Side-chain replacements in a minibinder against the arginine decarboxylase AaxB

A tryptophan, the bulkiest of the amino acids, sits on a strand of the target, the pyruvoyl-dependent arginine decarboxylase AaxB from unclassified Candidatus Saccharibacteria. The site around it combines strands, loops bearing acidic residues and a helical surface rich in charged side chains.

Target sequence: MKIQVATAVEKGTTQLGAFDAALNATGVADRNLIRLSSVIPPKTTVECVDGPIQNVVGGWGDRLYVVYAEQRTSTHNEEAWAGIGWVQDSTDGKGLFVEHEGNSEAQVRQDIKNSLRDLMKTRGVDFGEIHMTVVGGVCKDKPICAFAVAVYQASDWENNATVLKDEA

Starting binder, 69 residues: MLKRWEFREGKLRVTGELDRDQDGLPVLMRYFYRGEPKKLEEVIVKSEEEAREKVEEFTERVRRYVRSQ

Modelled complex:
Amino acid sequence: MKIQVATAVEKGTTQLGAFDAALNATGVADRNLIRLSSVIPPKTTVECVDGPIQNVVGGWGDRLYVVYAEQRTSTHNEEAWAGIGWVQDSTDGKGLFVEHEGNSEAQVRQDIKNSLRDLMKTRGVDFGEIHMTVVGGVCKDKPICAFAVAVYQASDWENNATVLKDEA
Amino acid sequence: MLKRWEFREGKLRVTGELDRDQDGLPVLMRYFYRGEPKKLEEVIVKSEEEAREKVEEFTERVRRYVRSQ
């Protein structure tokens, strides 16, 4: 499986509008996002992409299985930060994501590291190097949203959990 | 202790940057540069040698990406 990770910081007239703009900028708008509990299956590669996630099969209103972090603010000079961190076993690729958000870059980065260390300690594992992506900005004249998303798979609304596939 | 690697392929510029995080651990920062600076991914590494290995891996990934365009 390939999981793509994207980030954005966007503005809007409202906090919800900023959030929607961030969904568009990362390529996950117009889907029903289904938030997972952040476990990476074996045989998975994780790839950060610059700009919107590409080649997401399916269409308007389909399920999109994701992990995400988002922080909104409409307060002048307040910061919004969002990040995703992950670790993977070097042999089989199973792993863990953590997602964090807040008003401080340093706190988001520290929370990612602490959470991944806690999750590995609980399981008695040492998967490998910590990877992360963190994005943020400062609210000036319009509400902002900082957003990070990891996309697993898309599915239609049939009750068989069929993975949507690209057609040749 | 800033160290920097740069790779160029067509319109893309990719930079790796070695620095220390707030805990004093070495971290490699990787950028996918399209007009404005954007940190794409960070990896906490154990040494400069490991950082070089990661830069090589990331560079090869970017080469494949550019060639698929």

All structures and changes in binding described here are a computational model's predictions rather than experimental observations.

At the start, the binder's fourth strand runs beside target residues 130 to 133, held by backbone hydrogen bonds. Binder side chains from this strand, a loop and the first helix add salt bridges. Each mutant is made from the running best, initially this starting design, and compared with it. Replacements always refer to the binder.

The first mutant, Q22→I/R34→L/E41→A, ranks far lower. In the starting binder, loop residue Q22 hydrogen-bonds to target Q110, loop residue R34 has no steady partner, and E41 on the fourth strand lies against target C48 and W86 while hydrogen-bonding to H131. Isoleucine and alanine cannot make those side-chain hydrogen bonds, but the mutant cannot be placed reliably, and no single replacement can be blamed.

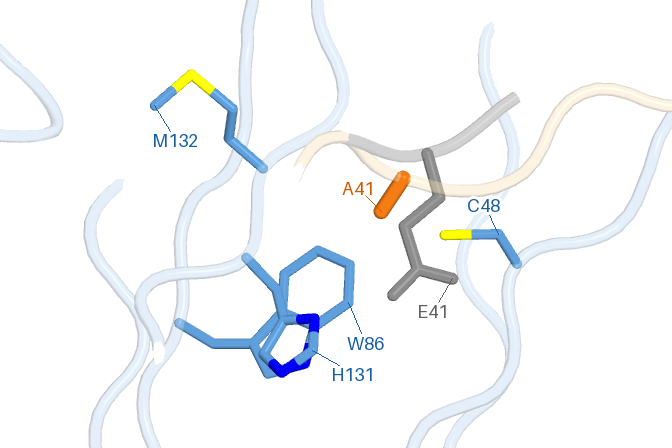
E41→A near target C48, W86 and H131, with the old side chain gray, the new one orange and target residues blue. In every panel, a dashed line is a polar contact in that particular model; only those that persist from model to model count as bonds in the text.

With L40→K/I44→R, computed binding goes down sharply. These fourth-strand positions normally make nonpolar contacts, L40 with target C48, V49 and D50, and I44 with target K113, I130 and M132. Both now carry a positive charge, and the model finds no convincing arrangement.

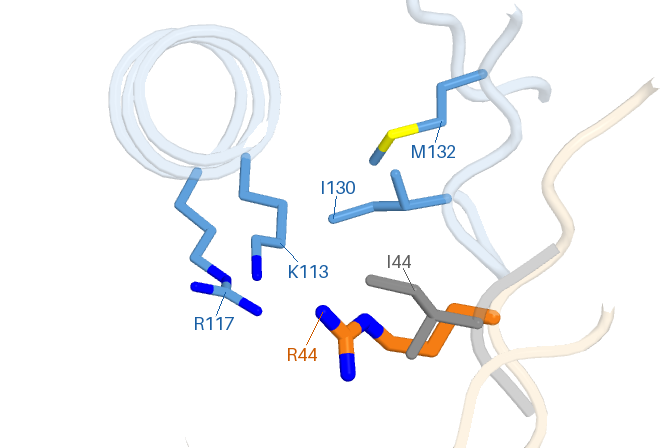
I44→R laid onto the earlier pose, with target K113, R117, I130 and M132.

L40→R alone ranks about level with the running best. The binder shifts, and the arginine forms a salt bridge with target E105 and a backbone hydrogen bond with target V134. Binder K38 and K39 gain contacts, while binder D23 loses its salt bridge to target K113 and binder E41 leaves target W86 and H131. Gains and losses appear to cancel, and the starting design stays.

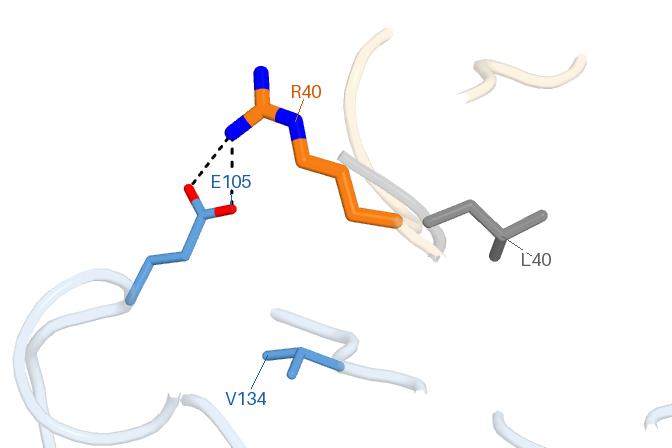
L40→R with target E105 and V134, the old binder laid onto the new pose.

The mutant R34→G/E41→Y/E42→R is far inferior by the score and has no dependable placement. On the fourth strand, binder E42 ordinarily pairs with target R109, so arginine would turn an attraction into a repulsion. That is a plausible cause, though the bulky tyrosine and flexible glycine may also contribute.

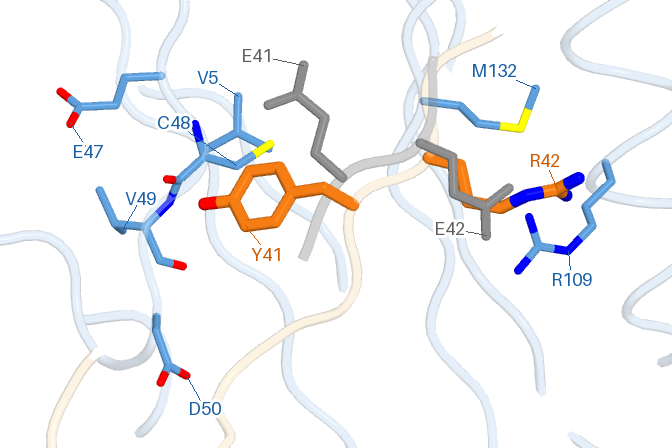
E42→R and E41→Y laid onto the earlier pose, with target C48, D50, R109 and M132.

Next, K38→N/I44→Q/R61→K ranks much lower, with its position on the target uncertain. Asparagine cannot keep the salt bridge from the binder's fourth-strand K38 to target D50, and glutamine brings a polar amide to the nonpolar contact with target I130 and M132. Binder R61, in the first helix, has no steady contact to lose here.

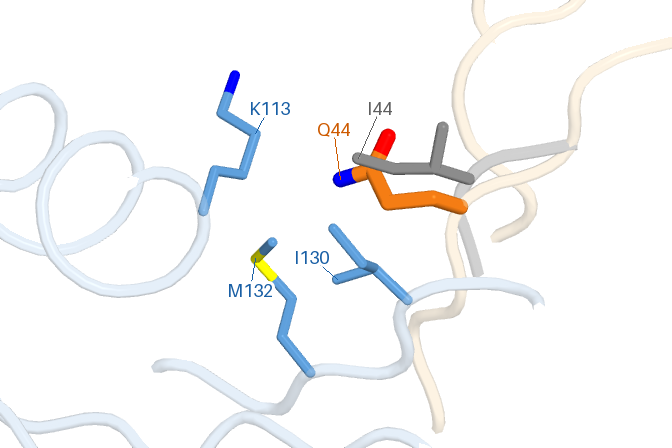
I44→Q laid onto the earlier pose, with target K113, I130 and M132.

Computed binding drops steeply for L40→S/E41→N/E42→P, and no trustworthy complex emerges. Serine and asparagine offer less packing surface than the residues they replace. Proline lacks both the charge that attracts target R109 and a backbone amide hydrogen, so it probably disturbs strand pairing with target M132 as well.

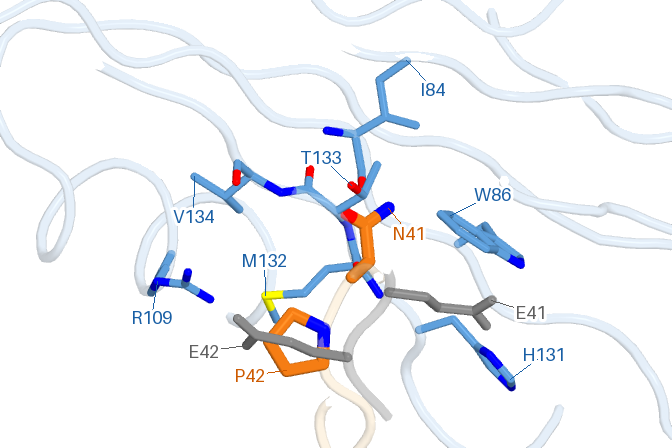
E41→N and E42→P laid onto the earlier pose, with target W86, R109, H131 and M132.

On its own, E41→R ranks far lower. The glutamate fits against target C48, W86 and H131, and a longer, positive side chain may not suit that space. The model cannot settle on a pose to confirm this, but position 41 is clearly sensitive by itself.

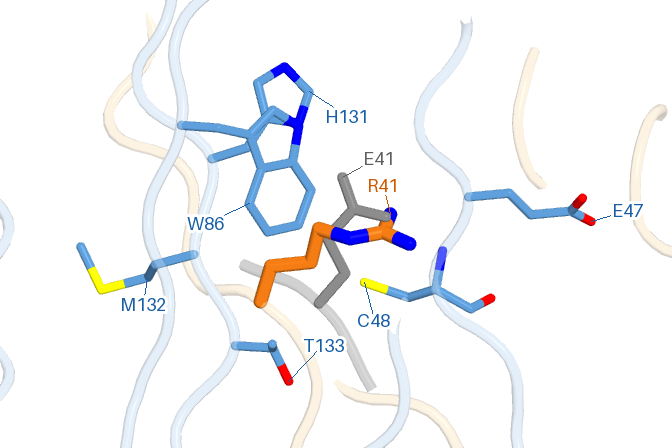
E41→R laid onto the earlier pose, with target C48, W86 and H131.

For E42→N/K54→H, computed binding goes far down and the docking is unresolved. Two salt bridges are at stake, from binder E42 to target R109 and from K54, on the binder's first helix, to target E129. Neutral asparagine and a short, mostly uncharged histidine would be poor substitutes, although their effects cannot be separated.

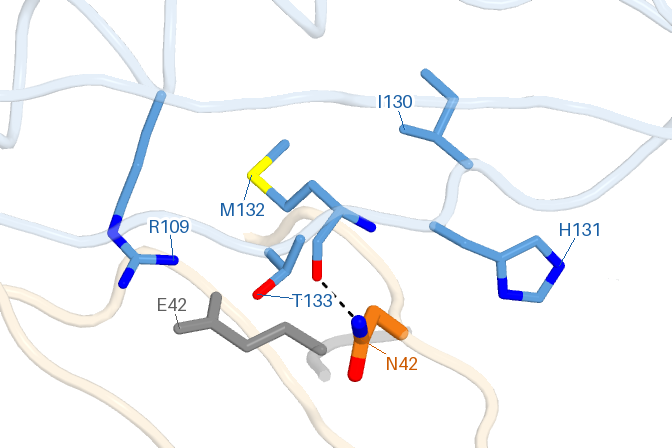
E42→N with target R109, H131 and M132.

The single replacement I44→R is much inferior by the score, again without a reliable pose. It therefore suffices for a large loss without the L40→K that accompanied it earlier. Isoleucine's branched hydrocarbon likely suits target I130 and M132, whereas arginine brings positive charge toward target K113 and R117.

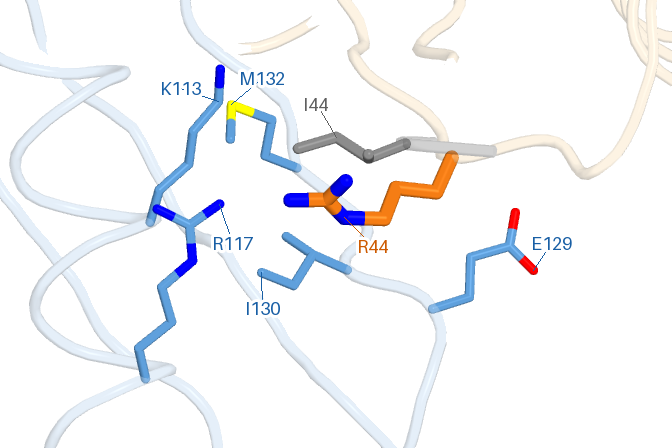
I44→R with target K113, R117, I130 and M132.

K38→R/V43→T ranks far below the running best. Arginine retains the charge that pairs with target D50, and threonine resembles the fourth-strand valine that rests on target E129 and H131. Altered reach or the added hydroxyl might matter, but with no credible pose, contacts do not explain so large a fall.

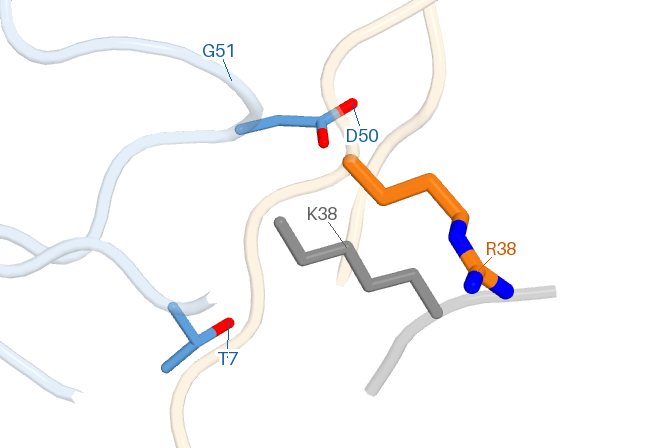
K38→R laid onto the earlier pose, with target T7, D50 and G51.

With D23→L/K38→H/L40→R, computed binding goes up. The binder shifts, and its loop position 23 trades a salt bridge with target K113 for packing against K113 and R117, whose long hydrocarbon stems can accommodate leucine. Binder H38 gives up the bridge to target D50. Binder R40 lies against target W81, pairs with E105 and makes backbone hydrogen bonds to T133 and V134.

Elsewhere, binder L28 meets target R109 and binder K39 engages target V49 and D50, while binder Q22 and E41 lose their hydrogen bonds. Since L40→R alone is neutral, the gain seems to need at least one of its companions. All three are carried into the new running best.

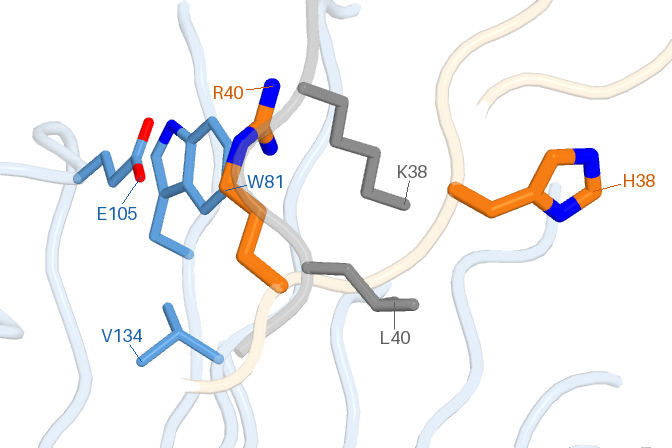
L40→R and K38→H with target W81, E105 and V134, the old binder laid onto the new pose.

From this design, L28→K ranks far lower. The leucine, on the binder's third strand, leans on target R109. Lysine would put one positive charge beside another, which may be why the model can no longer place the binder with assurance.

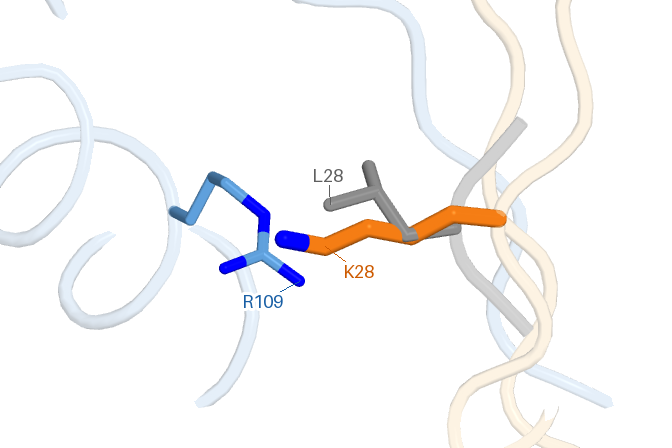
L28→K beside target R109.

The mutant H38→K/R40→L is far inferior by the score and yields no clear binding mode. It restores two starting residues, leaving only D23→L, so that loop leucine cannot sustain the gain alone. Binder H38 has no steady contact to lose, whereas removing R40 forfeits the salt bridge to target E105, which may matter in this background.

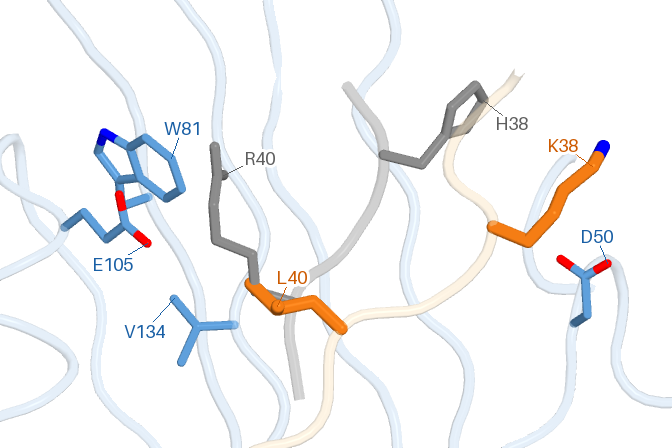
R40→L and H38→K with target D50, W81, E105 and V134.

P37→F sends computed binding far down. The fourth-strand proline has no lasting contact, while the phenylalanine reaches target W81. Contact between aromatic rings is usually favorable, so it does not account for this result, and the running best is unchanged.

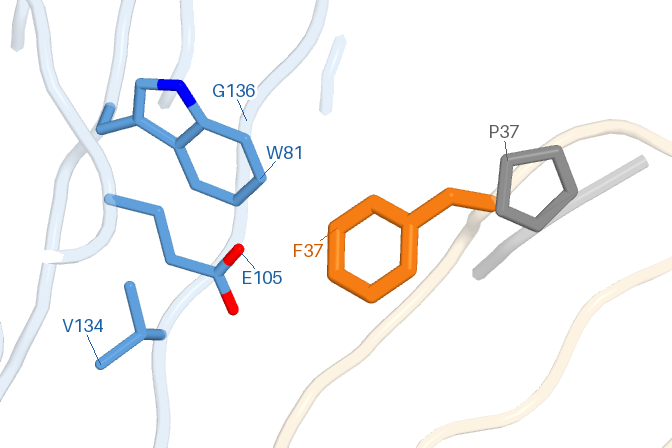
P37→F with target W81, E105, V134 and G136.

Y31→W/R40→L ranks far higher and becomes the running best. Binder L40 loses the salt bridge but keeps the backbone hydrogen bonds to target T133 and V134, and nestles against E105, R109 and V134, different neighbors from those it has at the start. On the third strand, binder W31 only grazes target D50, as the tyrosine does. Binder R30 approaches the like-charged target R109, and binder I44 slips off target K113.

Leucine may suit this patch of valine and side-chain stems, yet R40→L is also part of a large loss when paired with H38→K. The residues at binder positions 31 and 38 may decide how it fares, so neither new replacement earns sole credit.

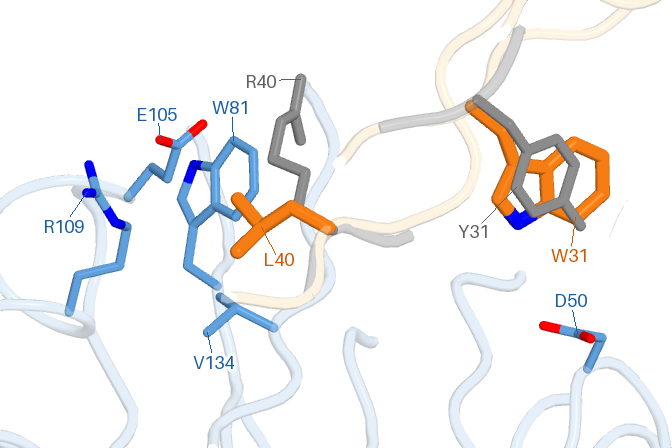
R40→L and Y31→W with target D50, W81, E105, R109 and V134.

Made in this background, P37→F is superior by the score and is carried forward. The phenylalanine again meets target W81, while binder R30 is no longer close to target R109 and binder L40 leaves target E105. The same replacement thus has opposite outcomes in two settings. Perhaps binder R40, which also contacts target W81, competes with the ring, whereas L40 leaves room, although position 31 differs too.

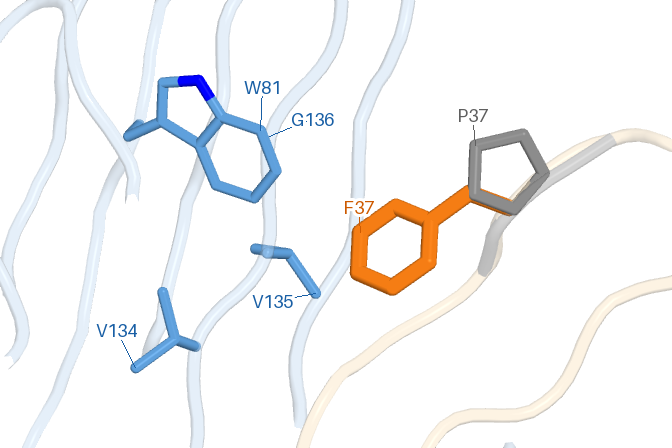
P37→F with target W81, V134, V135 and G136.

H38→K leaves computed binding about the same and is not kept. Either side chain merely brushes target V135, and binder L40 regains its contact with target E105. Histidine thus appears dispensable in this setting.

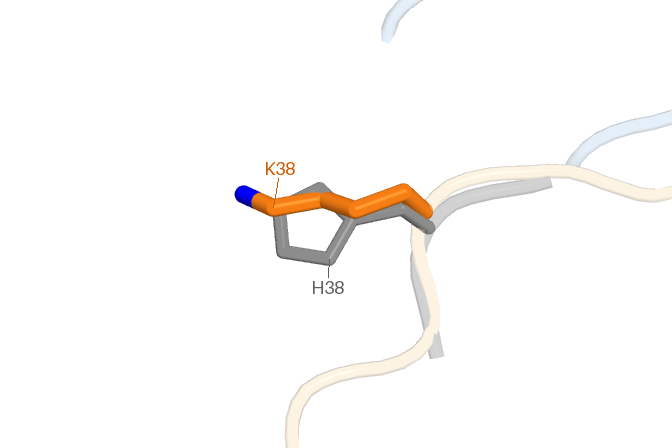
H38→K, with no target residue near enough to be drawn.

The overall best design carries D23→L/Y31→W/P37→F/K38→H, with position 40 back at leucine, and ranks far higher than the start.

Final binder sequence: MLKRWEFREGKLRVTGELDRDQLGLPVLMRWFYRGEFHKLEEVIVKSEEEAREKVEEFTERVRRYVRSQ

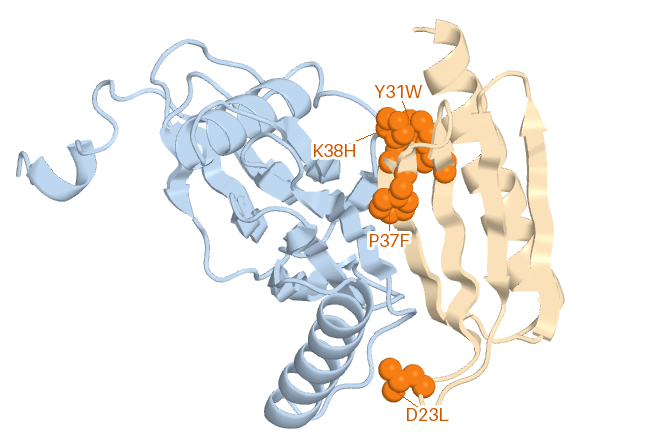
The final complex, with the target pale blue, the binder pale orange and side chains that differ from the start as orange spheres.

Against this target, the predictions favor a binder strand whose positions 40, 42 and 44 pair through the backbone with target V134, M132 and I130. Along it they favor leucine at 40, though arginine serves in some backgrounds, glutamate at 41 against target C48, glutamate at 42 facing target R109 and K113, and branched nonpolar residues at 43 and 44. Phenylalanine at 37 against target W81 helps alongside binder W31 and L40, but hurts alongside Y31 and R40.

Around this strand, the favored design rests binder L23 and L28 on the target's basic helical residues. Its modelled salt bridges join binder D21 to target K113, binder R30 to target E105, binder K39 and R61 to target D50, and binder K54 to target E129, though none is tested alone. The clearest things to avoid are lysine at binder position 28 and arginine at 41 or 44. Removing the acid at 42 also looks costly, although that evidence comes only from combined replacements.